A tyrosine juts from a loop of the target, a vertebrate mitogen-activated protein kinase, at one end of a largely nonpolar surface. Across that surface lies a 63-residue minibinder with two helices.

Target sequence: MATRWYRAPEIMLNSKGYTKPIDIWSVGCLLAEMLSNQPIFPGKHYQNQLNHILGILGSPSPEDLNCIINMKSQNYLQPLPSKTKVAWAKLFPKSDFKALDLLDRMLTFNPNKQITLEEALAHPYLEQYYHPTDEPVARNLSPLTWSWMIYPRSG

Starting binder: QRDLEELFERALKRFKDMAKFRRKIASFLSDDDDEDDEDEVDEYMKRLMKLLKLIFIPIKKQQ

The two are predicted to dock like this:
């Protein structure tokens, strides 16, 4: 039972210290495991772990590769065969679409595009259970900051 | 049906192991014993724990 199954790809590829997106990735892996009763990325070692991740997320775009500062990591990734993203609904056919939307936003290869903790707490999947008045909320956050939540509302 | 309580307890254990590892890293990097940085990490991890618990609620109801 290896903790590597819950490590964000940027830890493995960049050797950077802690960042907050790393923890969101780990929660995303736990969400997927709760949906399917099995680990989503059960790598046996470092390279196998990355192959599991890319096998589901697909090959990172050139923009996402530019987030990887480590040249050795980029040299490893560039020659790999191109892989297409696997749809979350195919992997979790019985799961609520809102759960899969949250999962997709948590398990994002580029940490700069990943959902934040505050955004995840406000996600529609948790709407019935999250009470913002019980939690500190950054004052500069607003419903308009989460555009994926605004446009489906009729009004 | 799967044992969702066992699954959730394993998820909680993994999350707590991750939090313990992060506290060790923060303490090691703060050679001056900068307690403000450790407090910020602890508060963030508490909120992450809340997120994990909130995620479990609708999964349990779907069963």
């Amino acid at each position: 039972m290896a903790t590597r199954w819950y490590r964000a790809p940027e830890i493995m590829l960049n050797s950077k210290g802690y960042t907050k997106p790393i923890d969101i990735w780990s929660v995303g892996c736990l969400l997927a495991e709760m949906l399917s009763n099995q680990p989503i990325f059960p790598g046996k070692h470092y390279q196998n772990q990355l192959n599991h991740i890319l096998g589901i997320l697909g090959s990172p775009s050139p923009e996402d590769l530019n987030c990887i500062i480590n040249m050795k990591s980029q040299n490893y990734l560039q020659p790999l065969p191109s892989k297409t993203k696997v749809a979350w609904a195919k992997l979790f056919p019985k799961s609520d679409f809102k759960a899969l939307d949250l999962l997709d936003r948590m398990l994002t290869f580029n940490p700069n595009k990943q959902i934040t903790l505050e955004e995840a707490l406000a996600h529609p999947y948790l709407e019935q259970y999250y009470h913002p008045t019980d939690e500190p909320v950054a004052r500069n956050l607003s419903p308009l900051t989460w555009s994926w939540m605004i446009y489906p509302r009729s009004g | 049906q799967r044992d969702l309580e066992e699954l959730f307890e394993r998820a909680l254990k993994r999350f707590k192991d991750m939090a313990k590892f992060r506290r060790k890293i923060a303490s090691f990097l703060s050679d001056d014993d900068d307690e403000d940085d450790e407090d910020e990490v602890d508060e963030y991890m508490k909120r992450l724990m809340k997120l994990l618990k909130l995620i479990f609620i609708p999964i349990k109801k779907q069963q």

All structures and binding effects here come from computation, not from experiment. Substitutions are always in the binder, and each mutant is built on the best design so far and compared with it.

The first mutant combines Glu40Gln and Leu52Glu. Glu40 forms a salt bridge with target Lys20, and Leu52 rests against target Leu30. The pair is predicted to destabilize the complex severely. No reliable binding arrangement emerges, plausibly because one charge is lost from a salt bridge while another arrives on a nonpolar patch.

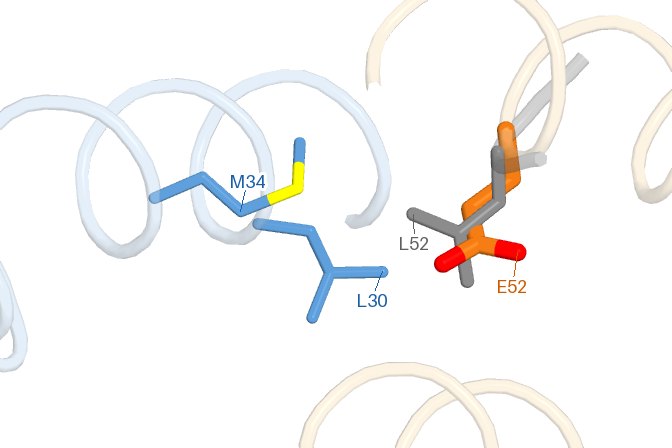
Leu52Glu is shown with the old side chain in gray, the new one in orange, and target Leu30 and Met34 in blue. Here and below, any dashes link polar atoms that lie close in one sampled model; the description keeps to bonds found in a majority of the models.

Next come Met18Gln and Lys50Arg. Met18 touches target Ser26, while Lys50 pairs with target Glu135. This mutant is predicted to be very helpful and becomes the best design so far. Gln18 has no lasting contact, Arg50 lies against target Tyr130, and the binder shifts, bringing its Leu4 and Phe8 onto target Met34 and its Phe15 onto target Val27. That added nonpolar packing may explain the gain, though neither substitution can be credited alone.

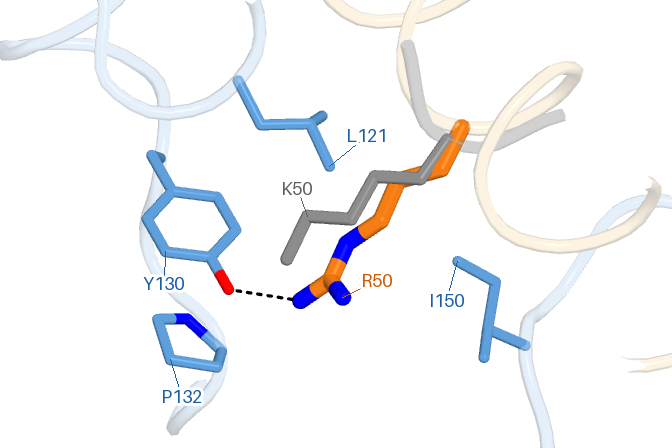
Lys50Arg is shown near target Leu121, Tyr130 and Pro132.

Leu12Ala and Leu51Gly shorten two leucines. Leu12 has no regular target partner, whereas Leu51 sits among target Val27, Met106, Leu117, Ala120 and Leu121. The prediction is strongly harmful, with no dependable placement of the binder. Glycine probably leaves the pocket empty and loosens the second helix.

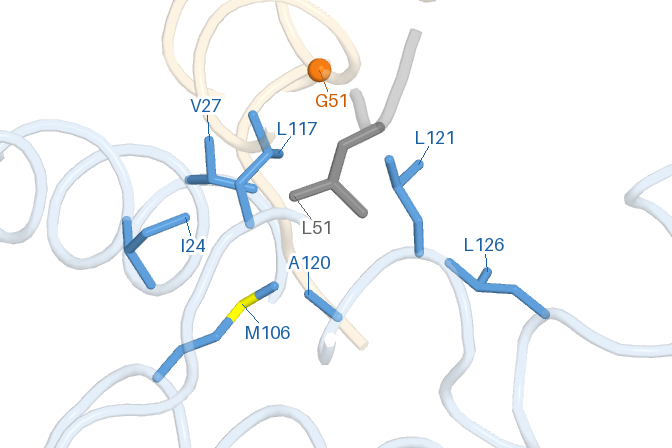
Leu51Gly is shown among target Val27, Met106, Leu117 and Leu121.

Arg14Leu and Arg50Phe replace arginines that touch target Met1 and Tyr130, respectively. Together they are predicted to destabilize the complex. Leu14 reaches target Thr3 and Tyr6, and Phe50 meets target Leu121, but binder Leu4 and Phe8 leave target Met34. The new contacts apparently do not repay that loss.

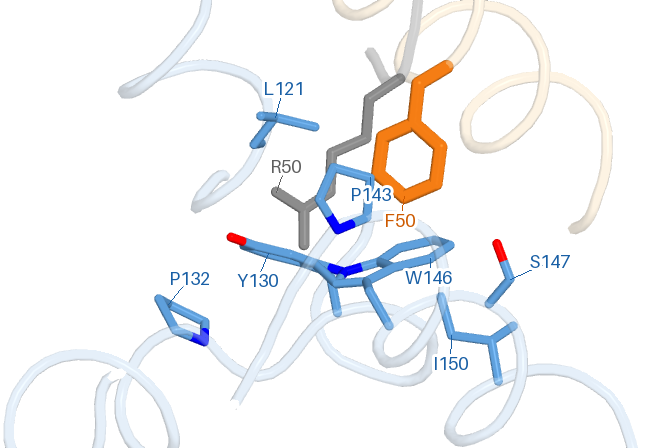
Arg50Phe appears beside target Leu121, Tyr130 and Trp146.

Glu40Gln returns, now with Lys53Val. In the current arrangement, neither original residue holds a target contact. The mutant is predicted to be harmful. Val53 gains target Met149 and binder Leu7 gains target Met1, so the contacts do not explain the decline.

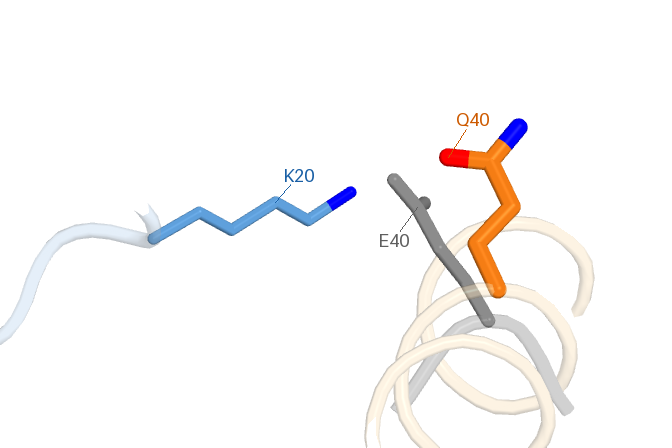
Glu40Gln is drawn with target Lys20.

Tyr44Glu accompanies Leu51Met. Tyr44 lies against target Lys20 and Leu117 and hydrogen-bonds to the Lys20 backbone, while Leu51 occupies its nonpolar pocket. A large destabilization is predicted, and the binder finds no convincing position. Glutamate cannot supply an aromatic ring's packing, and flexible methionine may fit the pocket less well; either could be responsible.

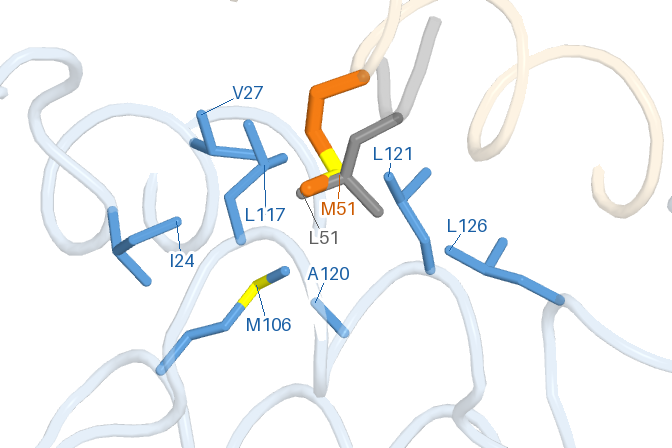
Leu51Met is shown among target Val27, Met106, Ala120 and Leu121.

Lys13Leu and Asp39Glu alter residues with no persistent hold on the target. The change is predicted to be harmful. The binder moves, yet neither new side chain finds a partner, leaving the cause unclear.

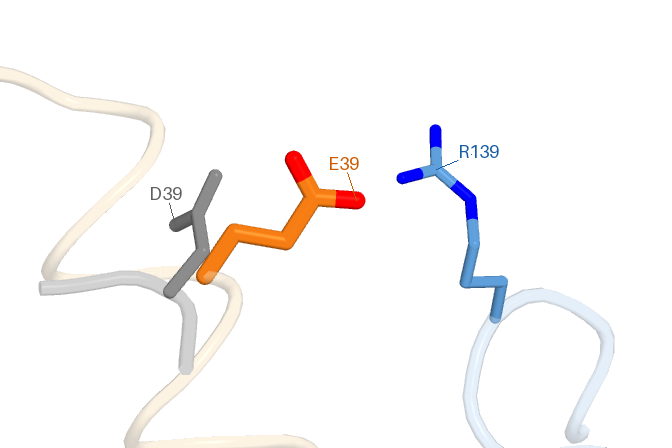
Asp39Glu is drawn with target Arg139.

Another mutant pairs Lys13Arg, at a position without a contact, with Tyr44Thr, at the tyrosine beside target Lys20 and Leu117. It is predicted to destabilize the complex greatly. Neither new residue engages the target, and the shifted binder loses the salt bridge from its Arg22 to target Asp23. As with glutamate, the likely problem at position 44 is the missing reach and flat surface of the ring.

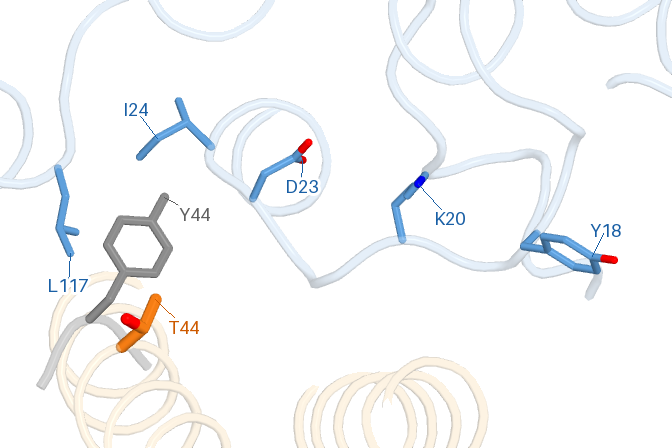
Tyr44Thr appears with target Lys20, Asp23 and Leu117.

Ala11Pro and Glu43Leu change one residue in each helix. Ala11 sits against target Leu30, and Glu43 makes no consistent contact. This combination is predicted to be very harmful, and it yields no trustworthy docked structure. Proline is the natural suspect, since it lacks the backbone hydrogen-bond donor that a helix needs.

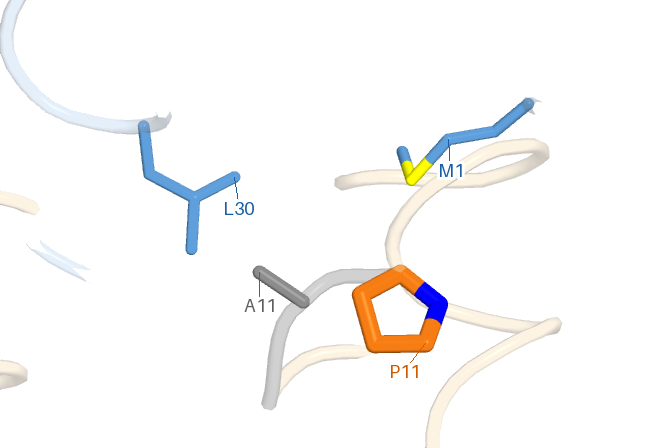
Ala11Pro is shown with target Met1 and Leu30.

Arg22Ile comes with Leu54Lys. Arg22 hydrogen-bonds to target Tyr18 and pairs with target Asp23; Leu54 nestles against target Leu126, Tyr129 and Tyr130. The complex is predicted to be much less stable, with no well-defined binding mode. Losing a salt bridge and pushing a charge into a nonpolar cluster could both contribute.

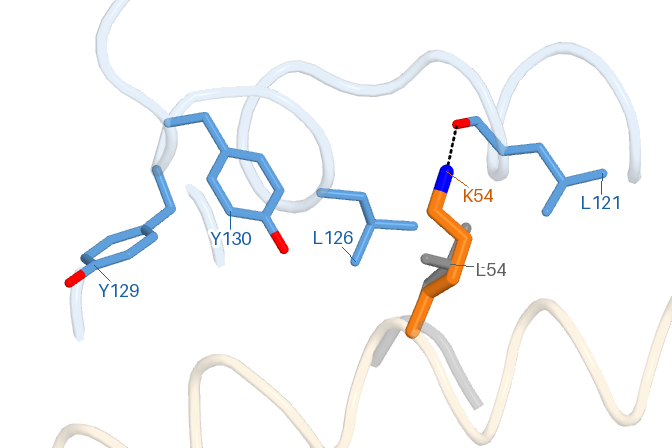
Leu54Lys is shown among target Leu121, Leu126, Tyr129 and Tyr130.

Leu54Met revisits that cluster, together with Pro58Ala, whose proline touches target Tyr125 and Tyr129. The mutant is predicted to stabilize the complex, and both substitutions are carried forward. Met54 keeps the leucine's partners and adds target Leu121, while Ala58 retains both tyrosines. Elsewhere, binder Tyr44 gains a hydrogen bond to target Asp23, and binder Arg50 leaves target Tyr130. Methionine's longer reach may help, as may alanine's greater ease in a helix.

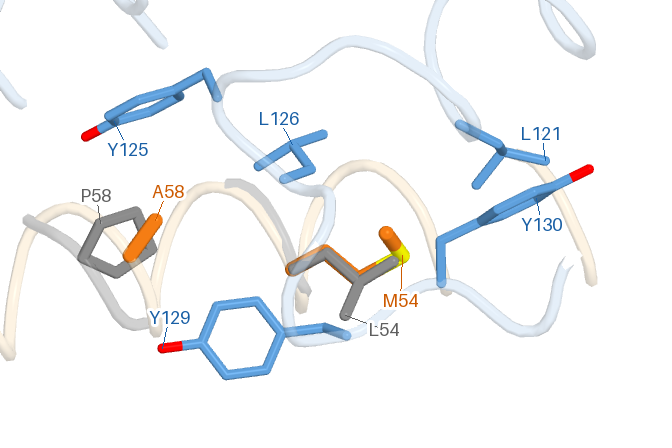
Leu54Met and Pro58Ala appear with target Leu121, Tyr125 and Tyr129.

Phe21Glu and Met45Asn make two nonpolar residues polar. Phe21 only grazes target Met149, and Met45 has no settled target contact. The predicted effect is harmful. Neither replacement engages the target, so the interface says little; the original side chains may support the binder's own fold.

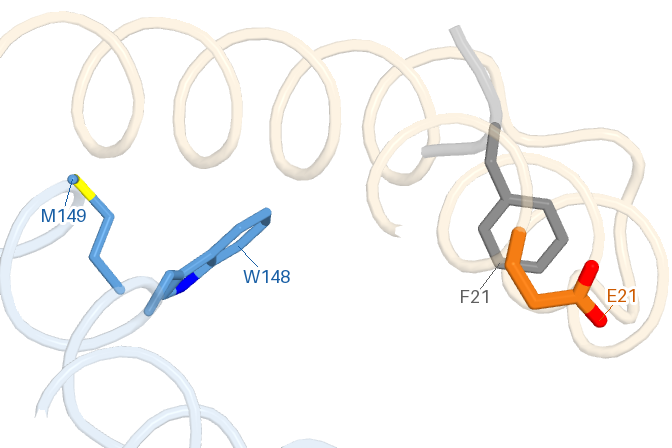
Phe21Glu is drawn near target Trp148 and Met149.

Leu48Glu is tried with Arg50Tyr. Leu48 touches target Asp23 and Val27, and Arg50 now forms a salt bridge with target Asp134. These substitutions are predicted to destabilize the complex sharply. Tyr50 makes broad contact, including target Leu121, Tyr130 and Pro136, and Glu48 hydrogen-bonds to the backbone of target Asp23. However, binder Tyr44 is displaced from target Lys20 and Asp23. Placing one acid near another may force that shift, and plentiful new contacts need not compensate.

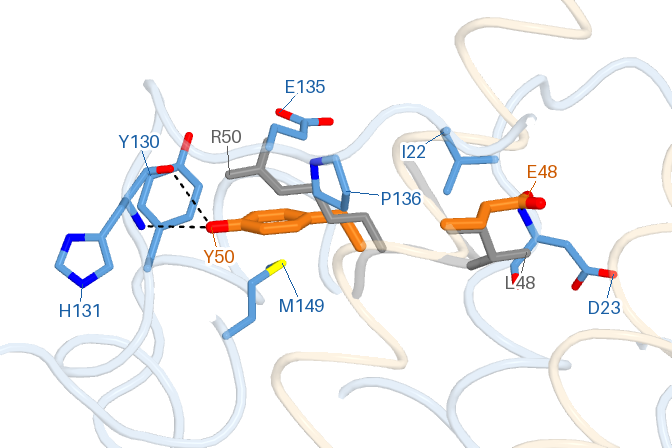
Arg50Tyr and Leu48Glu are shown with target Ile22, Asp23, Tyr130 and Glu135.

Leu51Tyr and Met54Arg change the pocket leucine and the methionine lying against target Leu121, Leu126, Tyr129 and Tyr130. The pair is predicted to be highly harmful. Tyr51 keeps the pocket contacts and adds target Leu126, but Arg54 retains only target Tyr130, and binder Ile57 loses target Tyr129. The larger ring may crowd the pocket, while arginine, like lysine, seems poorly suited to position 54.

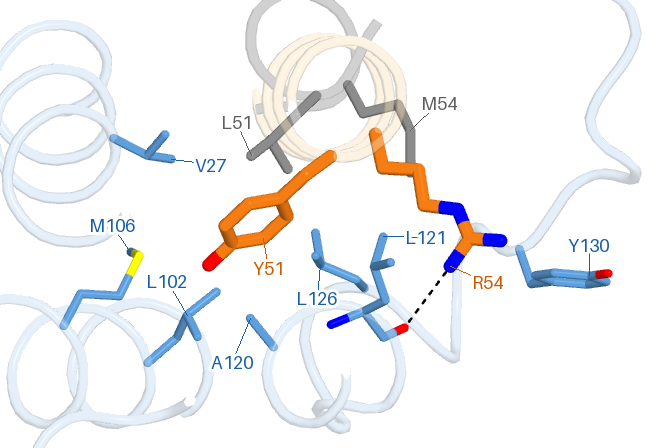
Leu51Tyr and Met54Arg appear among target Val27, Met106, Leu126 and Tyr130.

Asp36Trp and Ile57Leu follow. Asp36, in the binder's loop, has no stable partner, and Ile57 leans on target Tyr129. This mutant is predicted to be helpful and becomes the best design so far. Trp36 lies against target Lys20, while Leu57 keeps target Tyr129 and adds a hydrogen bond to it through its own backbone. Tryptophan's broad ring suits a lysine's long side chain, though the gain could come from either site.

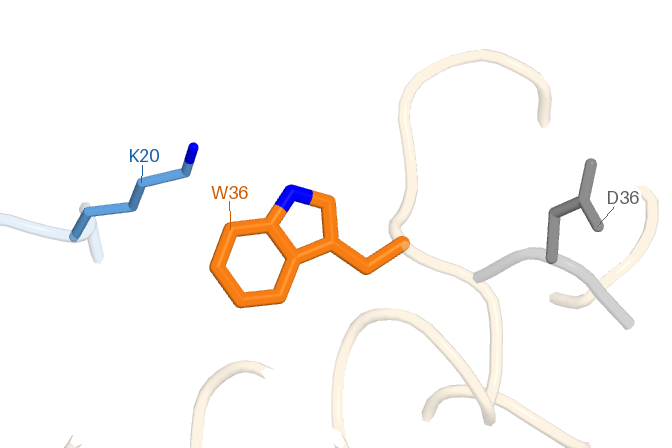
Asp36Trp is drawn with target Lys20.

Arg22Ala is combined with Lys53Tyr. Arg22 forms its salt bridge with target Asp23, and Lys53 has no fixed contact. The substitutions are predicted to destabilize the complex. Ala22 touches target Pro21, Tyr53 finds no partner, and binder Tyr44 also lets go of target Asp23. Depriving that aspartate of these polar partners is a likely cost.

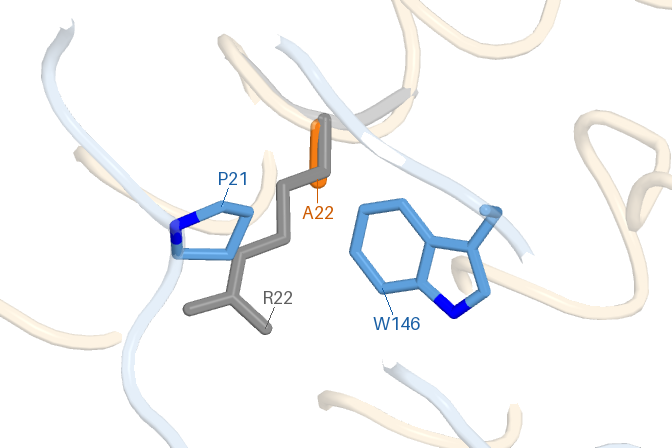
Arg22Ala is shown with target Pro21 and Trp146.

Lys53Tyr appears again, with Met49Asn; neither original side chain steadily touches the target. Here the prediction is very harmful. Asn49 meets target Met149, and Tyr53 meets target Val137 and Leu141. Meanwhile, binder Tyr44 loses its hydrogen bond to target Asp23 and binder Phe56 leaves target Met34, suggesting a poor trade of central contacts for peripheral ones.

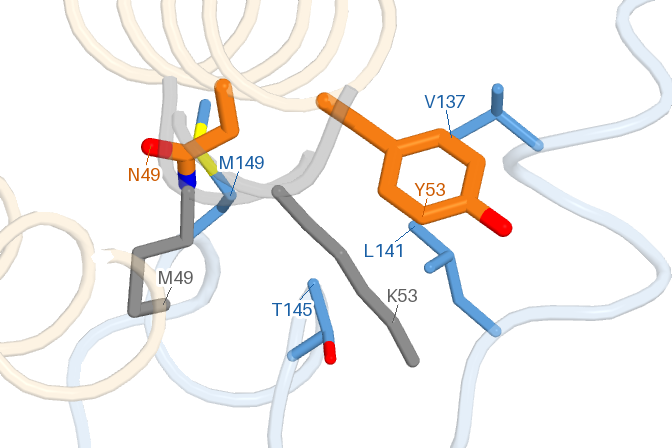
Lys53Tyr and Met49Asn appear with target Val137, Leu141 and Met149.

Met49Asn is also paired with Arg2Pro, again at positions currently without lasting contacts. This mutant is predicted to be harmful. Pro2 touches target Asn37, and Asn49 touches target Met149 and Ile150. As the binder shifts, its Leu51 loses target Met106 and its Ile55 loses target Leu31, which probably loosens the core of the interface.

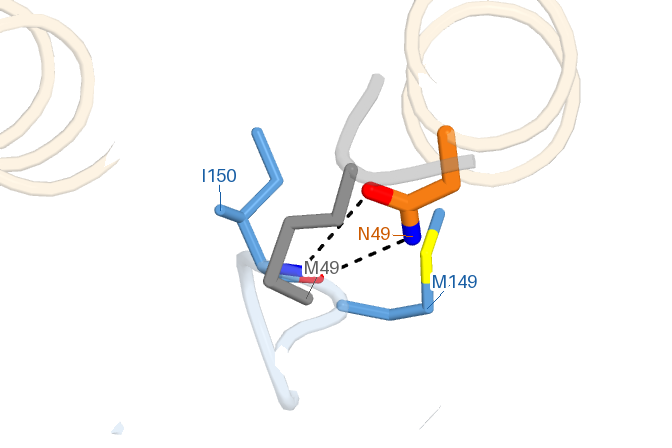
Met49Asn is drawn with target Met149 and Ile150.

The best design overall carries Met18Gln, Asp36Trp, Lys50Arg, Leu54Met, Ile57Leu and Pro58Ala, and is predicted to form a much more stable complex than the starting binder.

Final sequence: QRDLEELFERALKRFKDQAKFRRKIASFLSDDDDEWDEDEVDEYMKRLMRLLKMIFLAIKKQQ

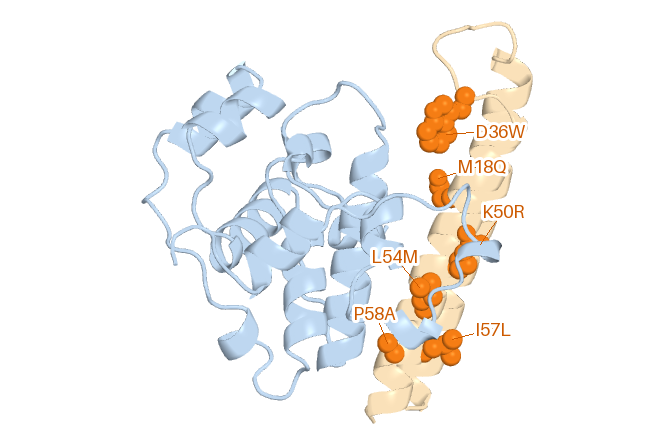
The whole final complex shows the target in pale blue and the binder in pale orange, with side chains that differ from the start as orange spheres.

For this target, the predictions favor a continuous nonpolar face centered on binder Leu51, in the pocket around target Val27, Met106 and Leu121. Beside it, they favor uncharged side chains, Met54, Leu57 and Ala58, around target Tyr129. Binder Leu52, Ile55, Phe56 and Ile59 cover the target's Leu30, Leu31 and Met34 patch, aided by Leu4, Phe8, Ala11 and Phe15 from the first helix. At the polar edges, the favored design places Tyr44 and Arg22 at target Asp23, Trp36 on target Lys20, and Arg47 and Arg50 at target Glu118 and Glu135.

Because substitutions came in pairs, individual preferences remain inferences. The predictions argue against charges at binder positions 48, 52 and 54, replacement of Leu51, Tyr44 or Arg22, aromatic rings at position 50, and proline within the first helix. Above all, they disfavor new peripheral contacts that come at the expense of the central packing.